Interviewer: What is the target?

Designer: It is a family 2 glycosyltransferase from Erysipelotrichaceae, possibly just one domain of the protein. The binder is a nanobody.

Interviewer: Here is the target sequence: MALSESGVSVLIPAYNAADYIDKTLQSVIDQQYDDYEIVIVDDGSSDTTIRVIESWKKRYPQKFIIKTQKNSGVSATRNTLLSLARKKYFTFLDSDDYLDN

And the starting nanobody: QVQLQESGGGLVQPGGSLRLSCAASGSISSIDAMGWYRQAPGKQREPVAISLSEDRTAYAEPVKGRFTISRDNAQNKVYLQMNSLKPEDTAVYYCWLLLSPGGPESWGQGTQVTVSS

Folding the sequences together gives this model.
Amino acid sequence: MALSESGVSVLIPAYNAADYIDKTLQSVIDQQYDDYEIVIVDDGSSDTTIRVIESWKKRYPQKFIIKTQKNSGVSATRNTLLSLARKKYFTFLDSDDYLDN
Amino acid sequence: QVQLQESGGGLVQPGGSLRLSCAASGSISSIDAMGWYRQAPGKQREPVAISLSEDRTAYAEPVKGRFTISRDNAQNKVYLQMNSLKPEDTAVYYCWLLLSPGGPESWGQGTQVTVSS
């Protein structure tokens, strides 16, 4: 096992985010820094959020960790994200926000 | 029921160091994570450093290279060594414990850290 000391887990809580999460995820994929992972927890969405997220994982299978949970609220979702993070550093990114190049 | 007690806060000059300690007591059947959050004036409480296991730690990006979390599982204690402190690190620092993923969390009462000349 070898963990990068400079890697970042980008932690994204998702709930009914089908209309905007593509832009959010594209902004992370467009980063030139390559030592990262994207962790997404779907908080029991009722729209097509899960389908959108899974299509991203299919395109970038080594970048994504995805989990779905019963709707439990943003605080519980953020705690689940922290528990799944595997990189040394983390940053939260809302599913309707994005990273600058 | 879990009780968390922090210590080690205080006033320090920029560039200085502090070491925070937190002791957990009470009914502890399992621990998913322990760590530290902070809340600066007018801001939301945010995670700073999380210990998920003895060999897994994670840090918020703003404290990269300056803060080190460590844990004493035998005594149910967690520590935060804070080096190269900056005025933007000024906040109330809270010890935090998560019993299970997405489950109930416990908080300490907080200890003030002030970085000012």

Numbering each chain sequentially, without an antibody scheme, where is the site?

Designer: It spans a target helix carrying N79, L82 and S83, a loop with A85 and K88, and a strand with Y89, F90 and F92. All structures and binding outcomes here are predictions, with no measured affinities behind them.

Interviewer: The starting design is our first template. What does R56K do?

Designer: The binder's R56, in CDR2, hydrogen-bonds to the backbone of target S83 and A85. With lysine, predicted affinity is lower. K56 only grazes target A85 and R86, and new contacts elsewhere do not compensate. Lysine keeps the charge but probably lacks the reach and spread of arginine's hydrogen-bond donors.

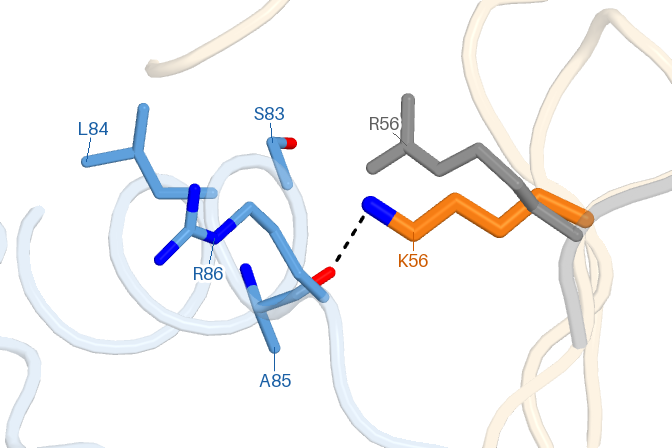
R56K beside target S83, L84, A85 and R86, with the old side chain gray, the new one orange and target residues blue. Each close-up shows one of several predicted models, with close polar atoms joined by dashes; the discussion ignores those that don't recur across predictions.

Interviewer: And R56V+A58W?

Designer: This replaces the same arginine along with CDR2's A58, which rests against target F90. The variant underperforms badly in silico, with no reliable pose. Valine's side chain cannot hydrogen-bond and tryptophan may be too bulky, but their effects cannot be separated.

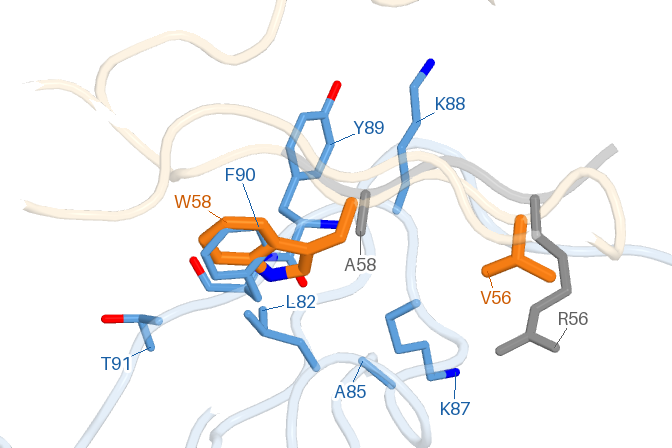
R56V+A58W laid onto the template's pose, near target L82, A85 and F90.

Interviewer: What about A58D+Y59Q?

Designer: Next to A58, the binder's Y59 pairs backbone to backbone with target K88 and F90 and lies against K88 and Y89. Predicted binding is greatly reduced, and no convincing complex emerges. A charge beside target F90 could be costly, as could losing the tyrosine ring.

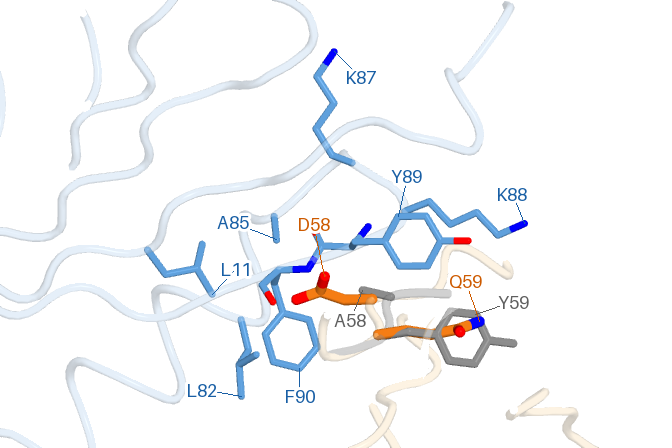
A58D+Y59Q overlaid on the template's pose, with target K88, Y89 and F90.

Interviewer: How does A58Y+Y59I fare?

Designer: It changes the same pair, which touches target K88 through F90, and comes out far behind in the prediction. The pose is uncertain, so crowding by a large ring at binder position 58 is only a guess.

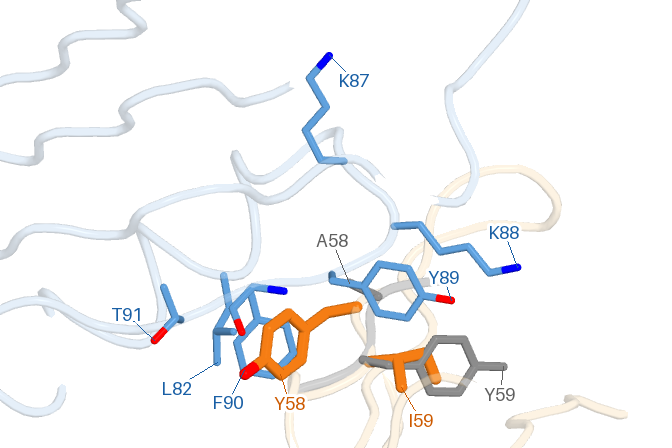
A58Y+Y59I placed on the template's pose, beside target K88, Y89 and F90.

Interviewer: What happens with L52V+E105K?

Designer: L52 in CDR2 brushes target L82, S83 and A85, while E105 in CDR3 hydrogen-bonds to target N79. Predicted affinity is much lower, with no dependable placement. Swapping an acceptor for a positively charged donor may upset the bond to N79, though the shorter valine could also matter.

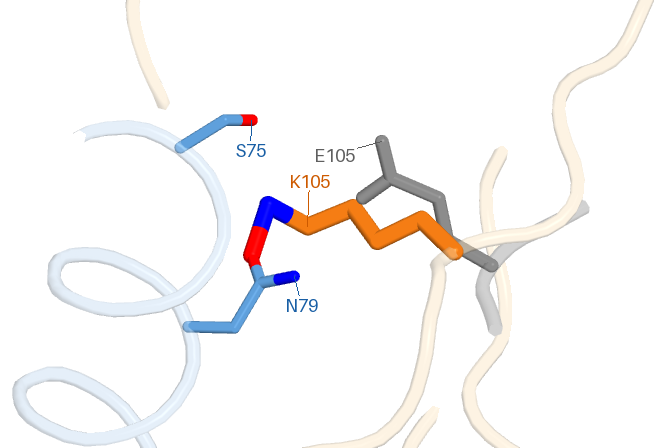
E105K with target S75 and N79.

Interviewer: And T57L+A58L?

Designer: T57 in CDR2 lightly touches target K87 and K88, and A58 sits on target F90. This variant outperforms the template in silico and replaces it. L57 only skims K88, while L58 packs against F90. Leucine plausibly covers that hydrophobic surface better than alanine, although neither mutation is tested alone.

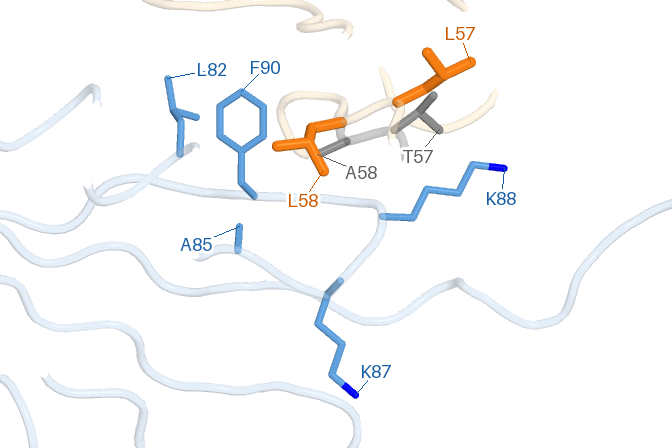
T57L+A58L near target L82, K87, K88 and F90.

Interviewer: What does P101L do?

Designer: P101, in CDR3, has no lasting contact with the target. Predicted binding is improved, so the template takes this mutation too. L101 lies against target S83, suggesting that the longer side chain lets the loop reach the helix.

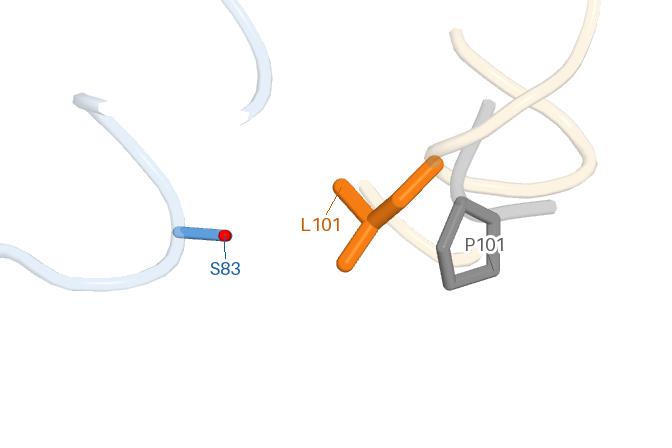
P101L beside target S83.

Interviewer: What about I50Y?

Designer: In the template, CDR2's I50 packs against target L82. Tyrosine puts the design far behind in the prediction. It touches both L82 and F90 on the target, but the binder's L101 loses target S83. The ring may be too large to fit without disturbing the rest.

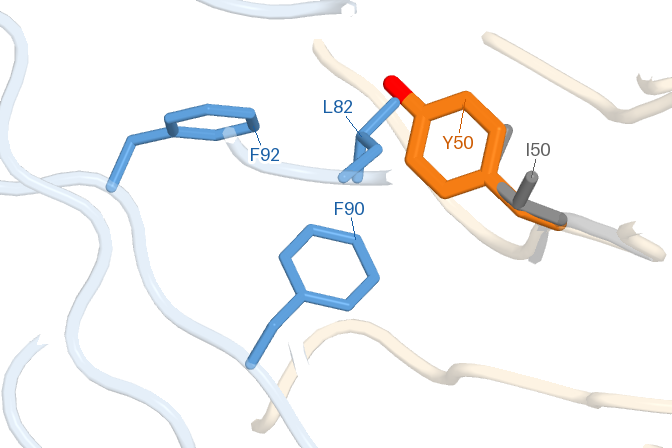
I50Y among target L82, F90 and F92.

Interviewer: How about R56L+Y59H?

Designer: These binder positions hold the target's S83 and A85 backbone and its K88 to F90 stretch, respectively. Predicted affinity is far lower, and the binder finds no clear pose. Leucine cannot supply arginine's hydrogen bonds, and histidine's share of the loss is unknown.

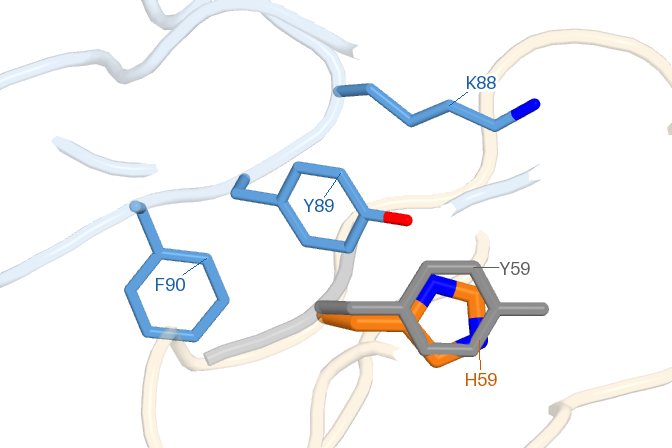
Y59H with target K88, Y89 and F90.

Interviewer: And R56V+Y59R?

Designer: The same contacts with the target's helix end and strand are involved. The variant heavily underperforms in silico, again without a trustworthy pose. An arginine at binder position 59 apparently cannot stand in for the one removed from 56.

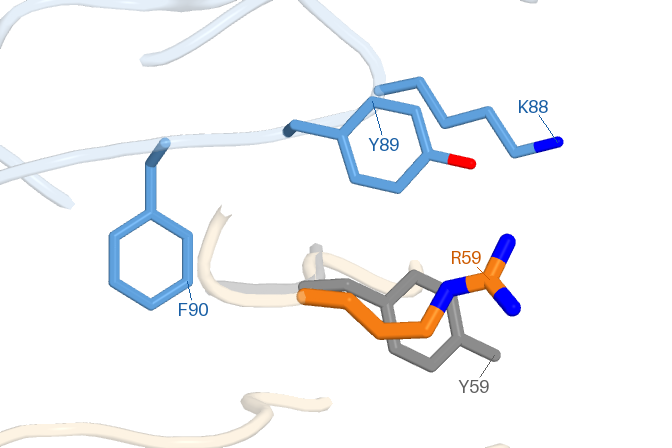
Y59R beside target K88, Y89 and F90.

Interviewer: What comes of R56K+Y59N?

Designer: Once more, this alters the arginine bonded to target S83 and A85 and the tyrosine along the strand. Predicted binding is reduced. K56 bonds to S83 but not A85. N59 keeps the backbone pairing and touches target Y89, but stops packing against K88. So the pairing does not require tyrosine, while the ring probably adds useful surface.

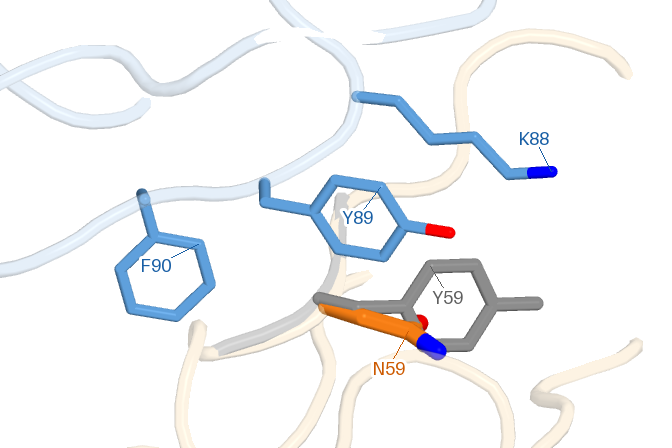
Y59N next to target K88, Y89 and F90.

Interviewer: What about R56S alone?

Designer: It changes only the residue bonded to the backbone of target S83 and A85, and predicted affinity is lower. S56 makes no consistent contact, though the binder's L52 now leans on S83. Serine can donate a hydrogen bond but is presumably too short here.

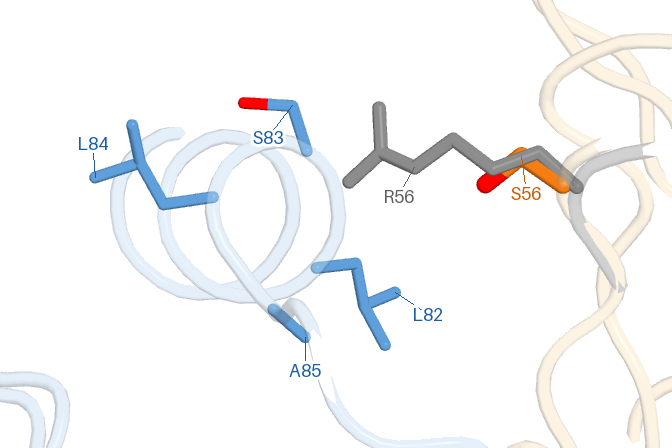
R56S near target L82, S83, L84 and A85.

Interviewer: And R56E+L98I?

Designer: Besides that arginine, it changes CDR3's L98, which packs against target N79 in the template. It comes out well behind, by a large margin in the prediction. I98 still meets N79, whereas E56 merely grazes target M1 and L3. Glutamate is the likelier cause, since the exposed carbonyls at a helix end suit a positive donor.

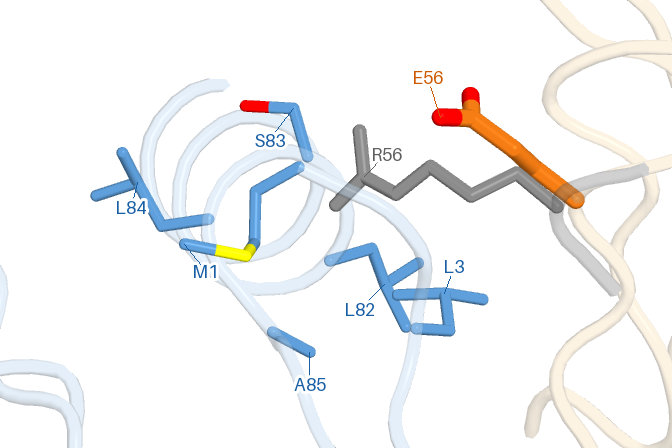
R56E with target M1, L3, S83 and A85.

Interviewer: How does L52A+Y59W do?

Designer: The binder's L52 lightly touches target L82 and S83, and its Y59 lines the strand. The variant underperforms in silico. W59 preserves the backbone pairing and the packing on target K88 and Y89, while A52 loses touch. The missing leucine may be responsible, but a cost from tryptophan cannot be excluded.

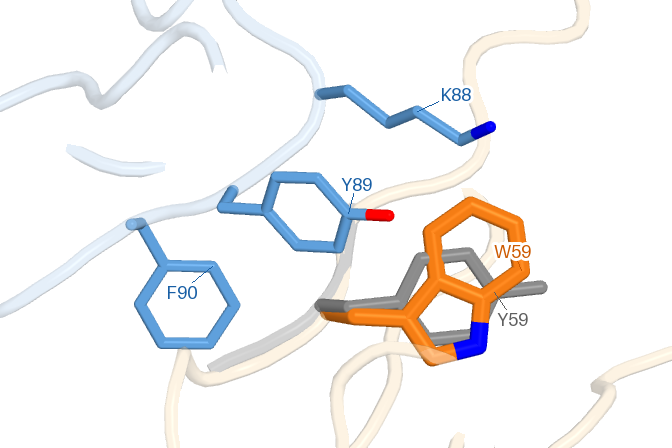
Y59W against target K88, Y89 and F90.

Interviewer: What about I50M+L58G?

Designer: Both binder residues pack against target L82, and L58 also covers F90. Predicted binding is sharply reduced. The pose shifts, with M50 reaching target L82, F90 and F92 and G58 hardly touching F90. The binder's R56 loses its bond to target S83, Y59 its bond to K88, and P47 its contact with F90. Removing the leucine may leave a gap that the binder moves to fill.

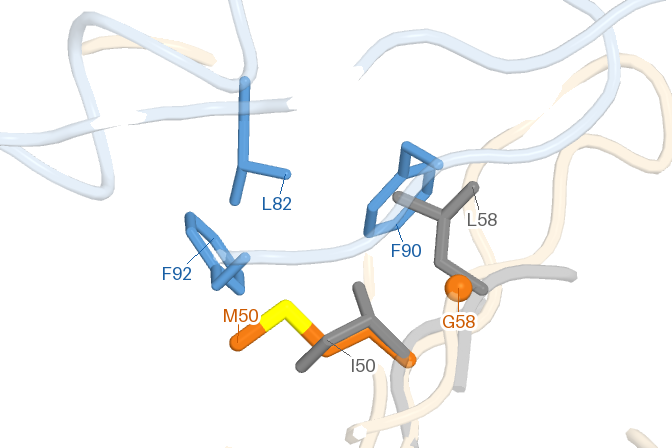
I50M+L58G with target L82, F90 and F92, the old binder laid onto the new pose.

Interviewer: And L101G?

Designer: The binder's L101 rests on target S83. With glycine, predicted affinity is lower. That contact disappears, as does the one between binder L98 and target N79. As the comparison with proline suggested, leucine's side chain seems to help settle CDR3 on the helix.

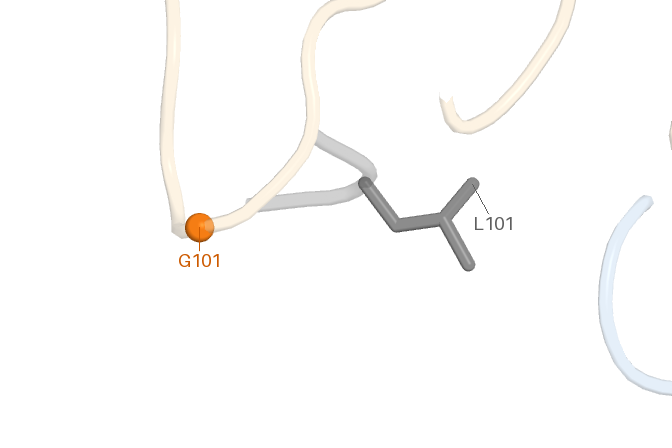
L101G with the old binder laid onto the new pose and no target residue near enough to draw.

Interviewer: What happens with D32E+A33M?

Designer: Neither CDR1 residue holds a steady contact in the template, although D32 hydrogen-bonds to target S83 in the starting design. The variant comes out ahead in the prediction and becomes the template. E32 just brushes S83, while M33 packs against target N79, L82 and S83. The binder's L52 also gains packing on S83, and L101 on N79. Methionine probably fills space along the helix, though its effect is not isolated.

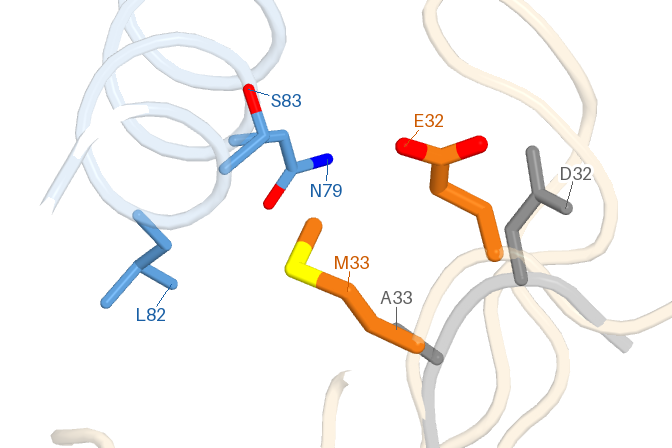
D32E+A33M beside target N79, L82 and S83.

Interviewer: Which design is best overall?

Designer: That one, carrying D32E+A33M+T57L+A58L+P101L. It far outperforms the starting design in silico, with a confidently predicted interface.

Its sequence is: QVQLQESGGGLVQPGGSLRLSCAASGSISSIEMMGWYRQAPGKQREPVAISLSEDRLLYAEPVKGRFTISRDNAQNKVYLQMNSLKPEDTAVYYCWLLLSLGGPESWGQGTQVTVSS

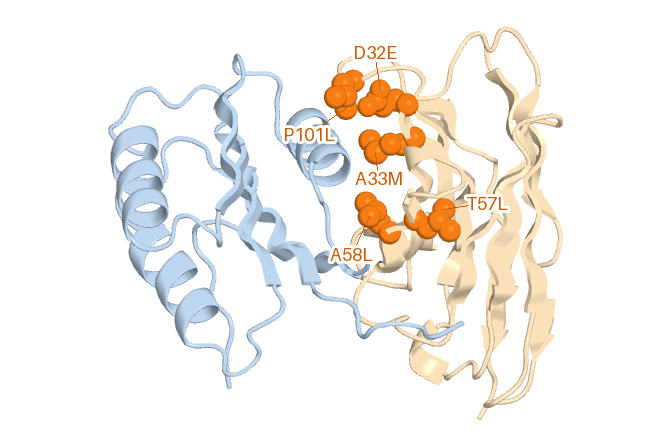
The final complex, with the target pale blue, the binder pale orange and side chains that differ from the start as orange spheres.

Interviewer: So what does this target want from a binder?

Designer: The predictions favor arginine at binder position 56, donating hydrogen bonds to the backbone of target S83 and A85. Along the target strand, they favor backbone pairing through binder Y59 and E61, with the tyrosine ring against K88 and Y89. Framework P47, A60 and K64 add packing on that strand.

Around target L82 and F90, they favor medium aliphatic side chains, namely binder I50 and L58. On the helix, binder M33, L52, L98 and L101 provide nonpolar cover, and E105 hydrogen-bonds to target N79.

The changes to avoid on these predictions are replacing binder R56, even with lysine, a tyrosine at 50 and a glycine at 101. Aromatic, acidic or glycine residues at 58, replacements of Y59, smaller residues at 52 and lysine at 105 also look unfavorable, though each appears only alongside another mutation.